A helical minibinder against a DUF4142 domain-containing protein

The starting design was a 69-residue minibinder that laid its second helix against a mostly helical surface of the target, a DUF4142 domain-containing protein from Pseudomonadota (possibly just one domain of it). Nothing was measured: the structures and outcomes described here were all computed.

Target sequence: MRRMAMIAVTVLLAGPAAAQSVGEKTGVNSLIGVSPSTADFVSQAGISDLFEIQTSRLAAERSDAATKAYAQQMITDHEKTTAEMKAMVQGGKVQATLPTALDSAHQGKLDSLKGLQGDAFTKQYHGDQVKAHKDAVDLFQRYAKGGDNPDLKAWAAKTQPALEHHLKMAQDLDT

Starting design: MTIEELLARIRRAEGDEERSLYYAAIMDLIFETRRSRRDPEKRARYRDQLWDVAEAIGEDPEDYRPLDR

Backbone model:
């Protein structure tokens, strides 16, 4: 009886929108290929862009020539994606809030990179870039397929090839 | 895409897309220079092209100089 009552209360509190948000935070949506909400997509894509820009600024100053060229491309491209998302939000096409700060997980990775120099910095940056771009490609693929805002869905589909190319470049560096 | 195709796109590119293509070309020219270490004429061409691409967007070409020793 107690287990049935707790299950019923959990189901009542976890409506469809709450279940989608919990599934995104826990990584379940990624495992089963379910799209995030528009709010969760914009939050995660915006944090991803902030992380790419801030870590790549460090790499542009601390890394070898090939990694510097990659990092400058990341700054350029992720500033562009952020500006495009911002225009859709400010223009009323997308009802969401762009983040202005990293979450604690991404801030922790940035702080770890700040404490490194030379080859140690560059090696960790390459690994972080592969991971970050795998996550971004997955996020954009799921939203391009199942997103609930038509303009943002089309934008995600248009942007995904560039993120796949970024991932290829990061993998080429991380050998 | 070949280096020649990428460089041709750079000549036609404008705005933010142009800068991104320039950085992609710099990275590719560094890798092609490394792959061509037994071909001094090709290495010299790639270094000259890398220098020109970096200068065109206001980057210091010395920051992107491939190691040749």
């Amino acid at each position: 009886m107690r287990r049935m009552a707790m299950i019923a209360v959990t189901v009542l509190l976890a409506g469809p929108a709450a279940a989608q948000s919990v599934g995104e935070k826990t990584g379940v949506n990624s495992l089963i290929g379910v799209s995030p909400s528009t709010a969760d997509f914009v939050s995660q894509a915006g944090i991803s862009d902030l992380f790419e820009i801030q870590t790549s600024r460090l790499a542009a100053e601390r890394s070898d020539a090939a990694t510097k060229a990659y990092a400058q491309q990341m700054i350029t491209d992720h500033e562009k994606t952020t500006a495009e998302m911002k225009a859709m939000v400010q223009g009323g096409k997308v009802q969401a809030t762009l983040p202005t700060a990293l979450d604690s997980a991404h801030q922790g990775k940035l702080d770890s990179l700040k404490g490194l120099q030379g080859d140690a910095f560059t090696k960790q940056y390459h690994g972080d870039q592969v991971k970050a771009h795998k996550d971004a490609v997955d996020l954009f693929q799921r939203y391009a397929k199942g997103g609930d805002n038509p303009d943002l869905k089309a934008w995600a589909a248009k942007t995904q090839p560039a993120l796949e190319h970024h991932l290829k470049m990061a993998q080429d560096l991380d050998t | 895409m070949t280096i020649e195709e990428l460089l041709a796109r750079i000549r036609r590119a404008e705005g933010d897309e142009e800068r991104s293509l320039y950085y992609a070309a710099i990275m590719d020219l560094i890798f092609e220079t490394r792959r061509s270490r037994r071909d001094p004429e090709k290495r010299a061409r790639y270094r000259d092209q890398l220098w020109d691409v970096a200068e065109a967007i206001g980057e210091d070409p010395e920051d992107y100089r491939p190691l040749d020793r």

Along that helix, Ser20 hydrogen-bonded to the target's Gln73 and Asp77, and Tyr23 lay against Gln72 and Gln73. Ile26 covered target Ala69, Met27 met Tyr70, Met169 and Leu173, Ile30 rested on Ala65 and Ala66, and Phe31 also reached Ala66. From a binder loop, Asp63 formed a salt bridge with target Lys68, while Tyr64 leaned on Lys68 and Ala69.

1. E59D was predicted to destabilize the complex greatly relative to the starting design, which remained the current lead. Glu59, in a binder loop, had only grazed the target's Lys68 and Gln72, yet with aspartate the binder could not be placed reliably. The mutation kept the charge and removed one methylene, and such faint contacts hardly explain so large an effect.

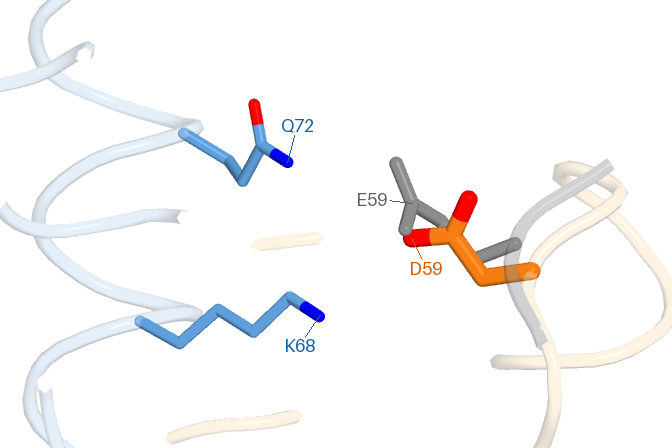
E59D beside target Lys68 and Gln72, with the old side chain in gray, the new one in orange and target residues in blue. Here and below, any dashes link polar atoms that lie close in one sampled model; the text counts only contacts that most of the models share.

2. A24E was predicted to stabilize the complex, and this variant became the current lead. Ala24, on the second helix, had scarcely reached the target's Gln73. Glutamate hydrogen-bonded to Gln73 and His165 and lay against both, as well as Met169. The gain probably came from giving these polar target side chains a partner that a methyl group could not provide.

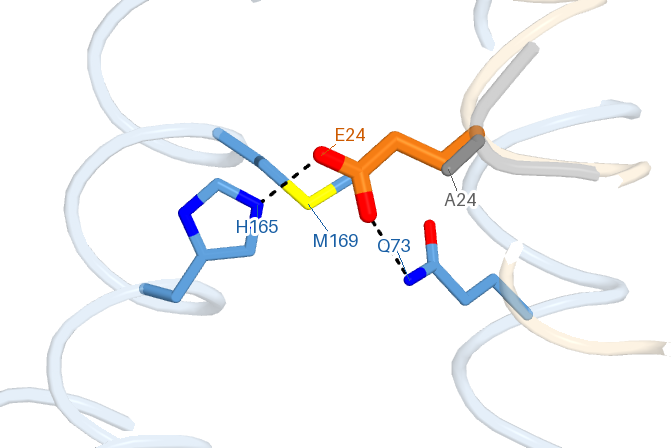
A24E with target Gln73, His165 and Met169.

3. With E32R, the complex was predicted to be less stable, so the mutation was dropped. Neither side chain at this second-helix position made lasting contact with the target, although the binder's Glu24 lost its contact with target Met169. The charge reversal may have acted indirectly.

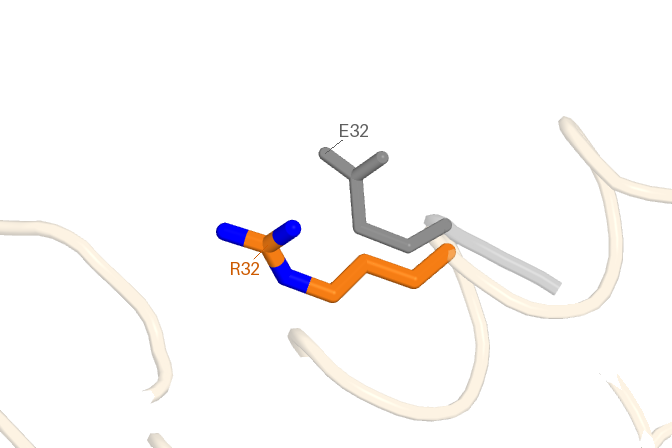
E32R, with no target residue near enough to be drawn.

4. Together, E17P, L21E, M27F and W51F were predicted to stabilize the complex, and all four were carried forward. Only position 27 engaged the target, with phenylalanine meeting the same Tyr70, Met169 and Leu173 as methionine had. Nearby, the binder's Phe31 exchanged target Ala66 for Asp172. A rigid aromatic ring plausibly suited this hydrophobic patch, but the benefit could not be separated from the mutations in the loop (17), second helix (21) and third helix (51).

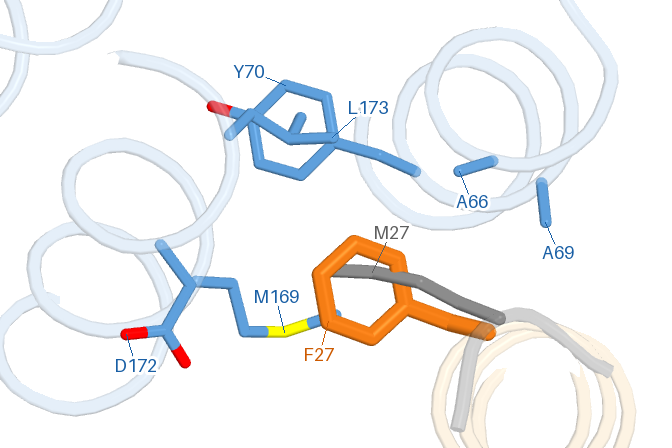
M27F amid target Ala66, Ala69, Tyr70, Met169, Asp172 and Leu173.

5. A variant combining S20E, F27R, I30L and F31D was predicted to destabilize the complex severely and was discarded. No dependable binding arrangement emerged. It replaced the serine that bonded to target Gln73 and Asp77, reshaped the side chain over Ala65 and Ala66, and put charges where two phenylalanines had met Leu173 and its neighbors. Burying charge is costly, as is bringing glutamate near aspartate, but no single cause was isolated.

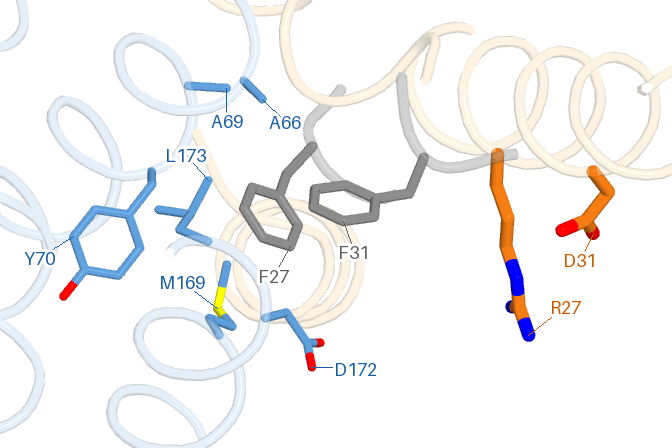
F27R and F31D laid onto the earlier design's pose, with target Tyr70, Met169, Asp172 and Leu173 among the residues drawn.

6. I26L, F27V, Y64K and R65G jointly brought a large predicted destabilization, and none was kept. The binder's position became uncertain. Ile26 had covered target Ala69, Phe27 the hydrophobic patch, and Tyr64 Lys68 and Ala69, while Arg65 had only brushed Ala65. Valine may have been too small for the patch, and the new lysine may have been repelled by target Lys68.

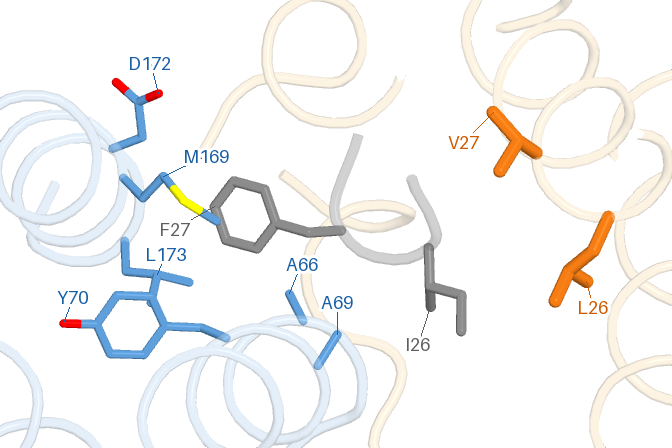
F27V and I26L on the earlier design's pose, near target Ala69, Tyr70, Met169 and Leu173.

7. I57L was predicted to destabilize the complex sharply, leaving the current lead in place. Ile57, in the third helix, had no persistent target contact, yet its isomer leucine left the binding mode unresolved. The contacts offer no explanation, though altered packing within the binder is possible.

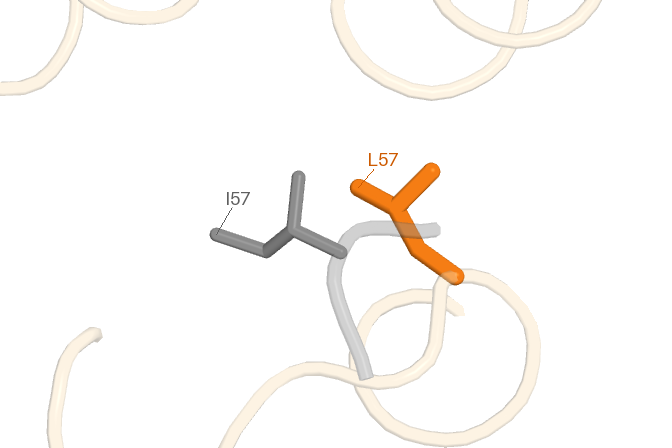
I57L laid onto the earlier design's pose, too far from the target for any of its residues to appear.

8. The combination of S20Y, F27I, I30F and D63Y was predicted to make the complex far less stable and was rejected. No convincing placement was found. Large rings replaced the hydrogen-bonding Ser20, the Ile30 that sat on target Ala65 and Ala66, and Asp63, then only lightly touching Ala65 and Lys68. The hydrophobic patch meanwhile lost the ring of Phe27. Crowding and lost packing could both have contributed.

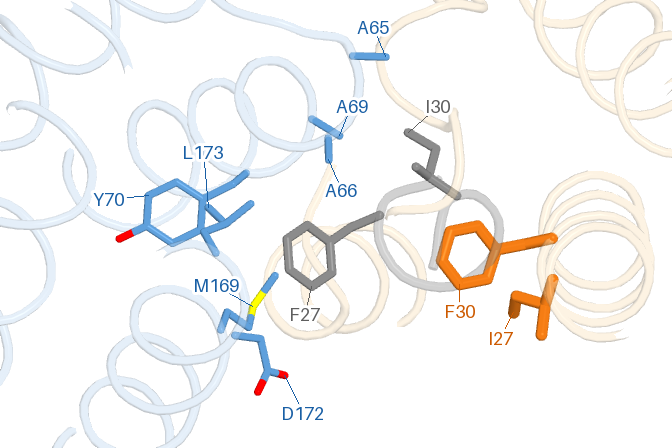
F27I and I30F on the earlier design's pose, near target Ala65, Ala66, Tyr70, Met169 and Leu173.

9. Pairing I26S with E59N was predicted to destabilize the complex heavily, and neither was retained. The variant had no well-defined position on the target. Serine removed the nonpolar cover over target Ala69, and asparagine replaced a glutamate that just reached Gln72. Since shortening residue 59 had been costly alone in variant 1, the loss could not be assigned to the serine.

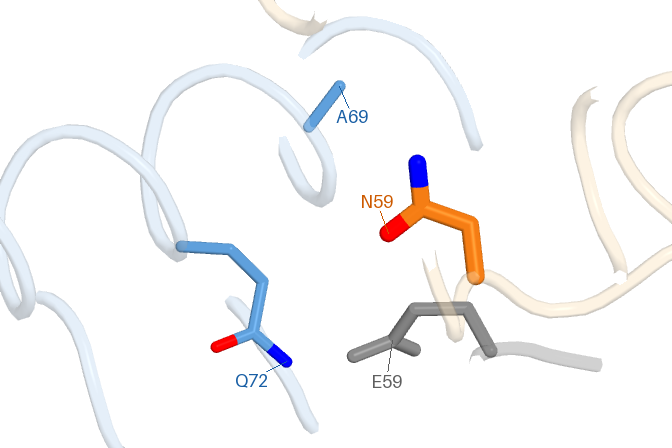
E59N laid onto the earlier design's pose, beside target Ala69 and Gln72.

10. For Y23H with F31W, the prediction was a much less stable complex, so the current lead stood. Tyr23 had lain on the target's Gln72 and Gln73, and Phe31 on Asp172 and Leu173, but the variant could not be docked with confidence. Both positions stayed aromatic, suggesting that ring size or polarity mattered at one or both.

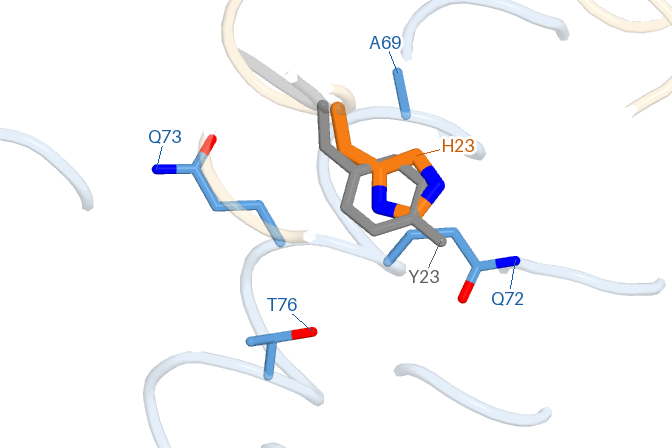
Y23H with target Ala69, Gln72, Gln73 and Thr76.

11. S20T was predicted to destabilize the complex strongly and was set aside. Ser20 had hydrogen-bonded to target Gln73 and Asp77. Threonine kept the hydroxyl, but no reliable arrangement remained. Its extra methyl group may have crowded the site or turned the hydroxyl away from its partners.

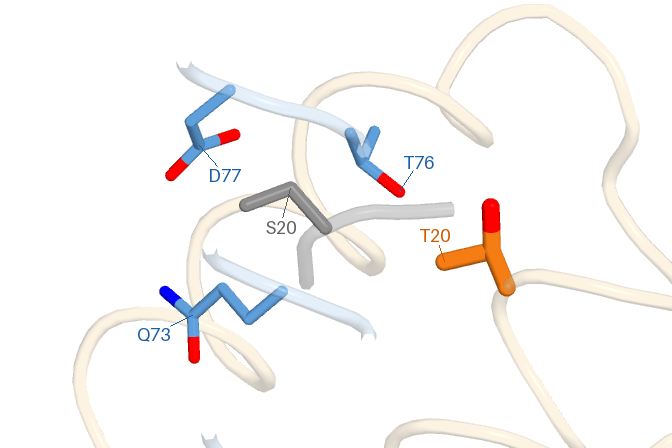
S20T on the earlier design's pose, facing target Gln73, Thr76 and Asp77.

12. E24A with F31D was predicted to destabilize the complex substantially, and the pair was not adopted. Alanine gave up the hydrogen bonds to target Gln73 and His165 and the contact with Met169, merely skimming Gln73. Aspartate lost the hold of Phe31 on Asp172 and Leu173, perhaps through repulsion by the former. A new contact between binder Phe27 and target Ala66 did not compensate. Variant 2 suggests that alanine accounted for some of the loss.

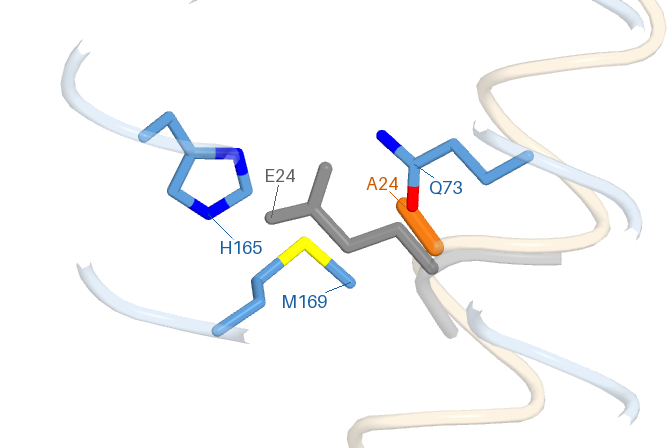
E24A with target Gln73, His165 and Met169.

13. A steep fall in the stability of the complex was predicted for I26M, which was discarded. Ile26 had rested on target Ala69, whereas methionine left the binder without a credible placement. Hydrophobicity alone seemed insufficient, and the compact, branched shape of isoleucine may have fitted the alanine better.

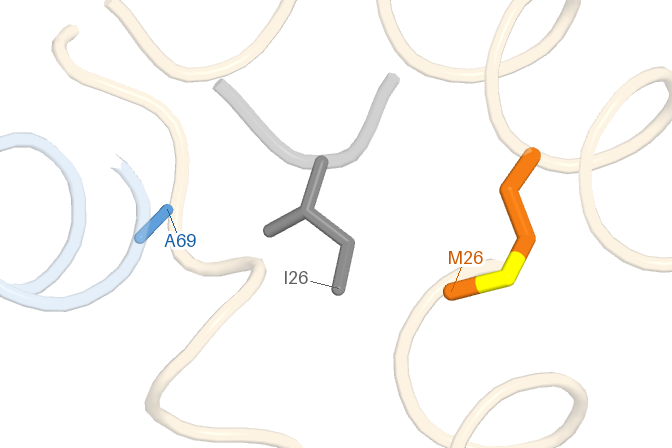
I26M laid onto the earlier design's pose, over target Ala69.

14. E18D and D28M together were predicted to stabilize the complex, and this variant took over as the current lead. In the binder loop, Glu18 had glanced off target Lys80, while aspartate made no lasting contact. Position 28, on the second helix, made none before or after. The contacts therefore did not explain the gain, and neither mutation was tested alone.

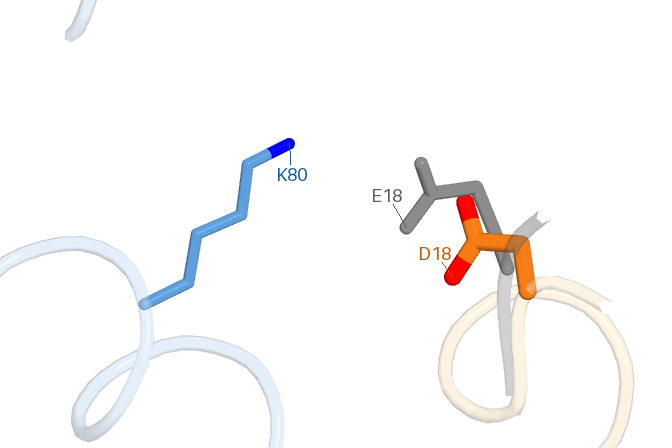
E18D near target Lys80.

15. E24Q with F27R was predicted to destabilize the complex drastically and was not carried forward. The binding mode became uncertain. Glutamine could in principle have kept hydrogen bonds to target Gln73 and His165, whereas arginine brought a charge to Tyr70, Met169 and Leu173. Arginine seemed the likelier cause, although neither mutation was isolated.

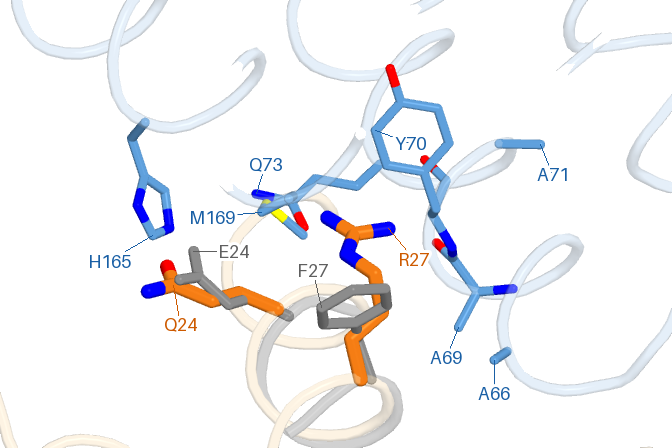
F27R and E24Q on the earlier design's pose, near target Tyr70, Gln73, His165 and Met169.

16. E24T was predicted to leave the stability of the complex essentially unchanged, and the current lead kept its glutamate. Threonine lost target His165 but hydrogen-bonded to Gln73, including through the backbone, and the binder's Ser20 regained a bond to Gln73 that had lapsed in the current lead. These bonds apparently offset the loss, suggesting that position 24 needed hydrogen bonding more than charge.

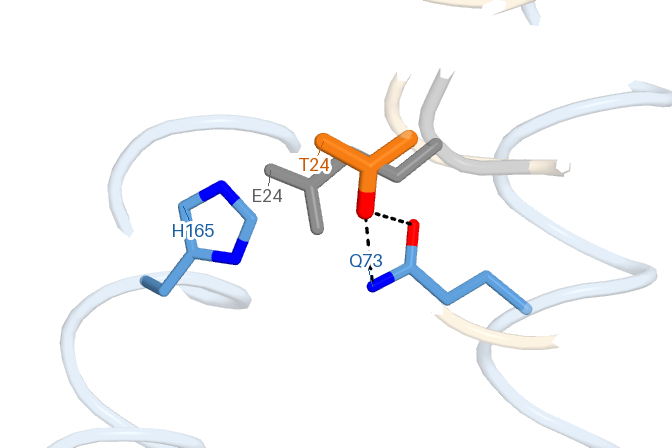
E24T with target Gln73 and His165.

The best design was variant 14, carrying E17P, E18D, L21E, A24E, M27F, D28M and W51F. It was predicted to form a far more stable complex than the starting design, with a confidently modelled interface.

Final design: MTIEELLARIRRAEGDPDRSEYYEAIFMLIFETRRSRRDPEKRARYRDQLFDVAEAIGEDPEDYRPLDR

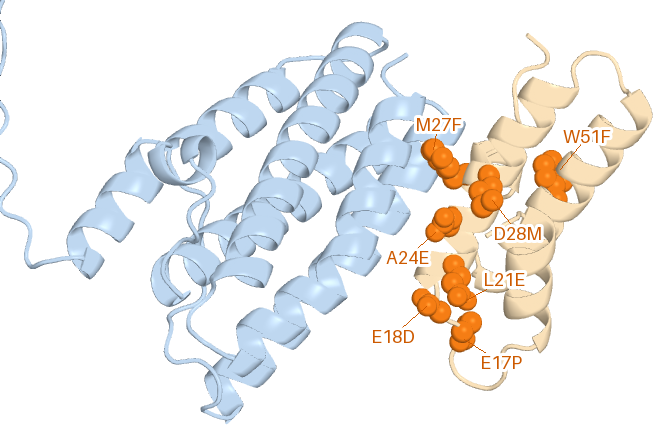
The final complex, with the target in pale blue, the binder in pale orange and side chains that differ from the start as orange spheres.

The predictions favored a binder helix with a polar end and a nonpolar end. At the polar end, this meant a small serine at 20 for target Asp77, tyrosine at 23 over Gln72 and Gln73, and glutamate or threonine at 24 to bond with Gln73. At the nonpolar end, it meant isoleucines at 26 and 30 over the target's Ala69, Ala65 and Ala66, phenylalanine at 27 against Tyr70, Met169 and Leu173, and phenylalanine at 31 against Asp172 and Leu173. The binder's Asp63 and Tyr64 completed the interface around target Lys68. Support for the residues at 23, 27, 30, 31, 63 and 64 came only from contacts and combined mutations.

The predictions disfavored variants with charges at 27 or 31, alanine at 24 and arginine at 32. They also warned against assuming that conservative mutations are safe, since S20T, I26M, I57L and E59D each carried a large predicted cost, the last two despite little or no contact with the target.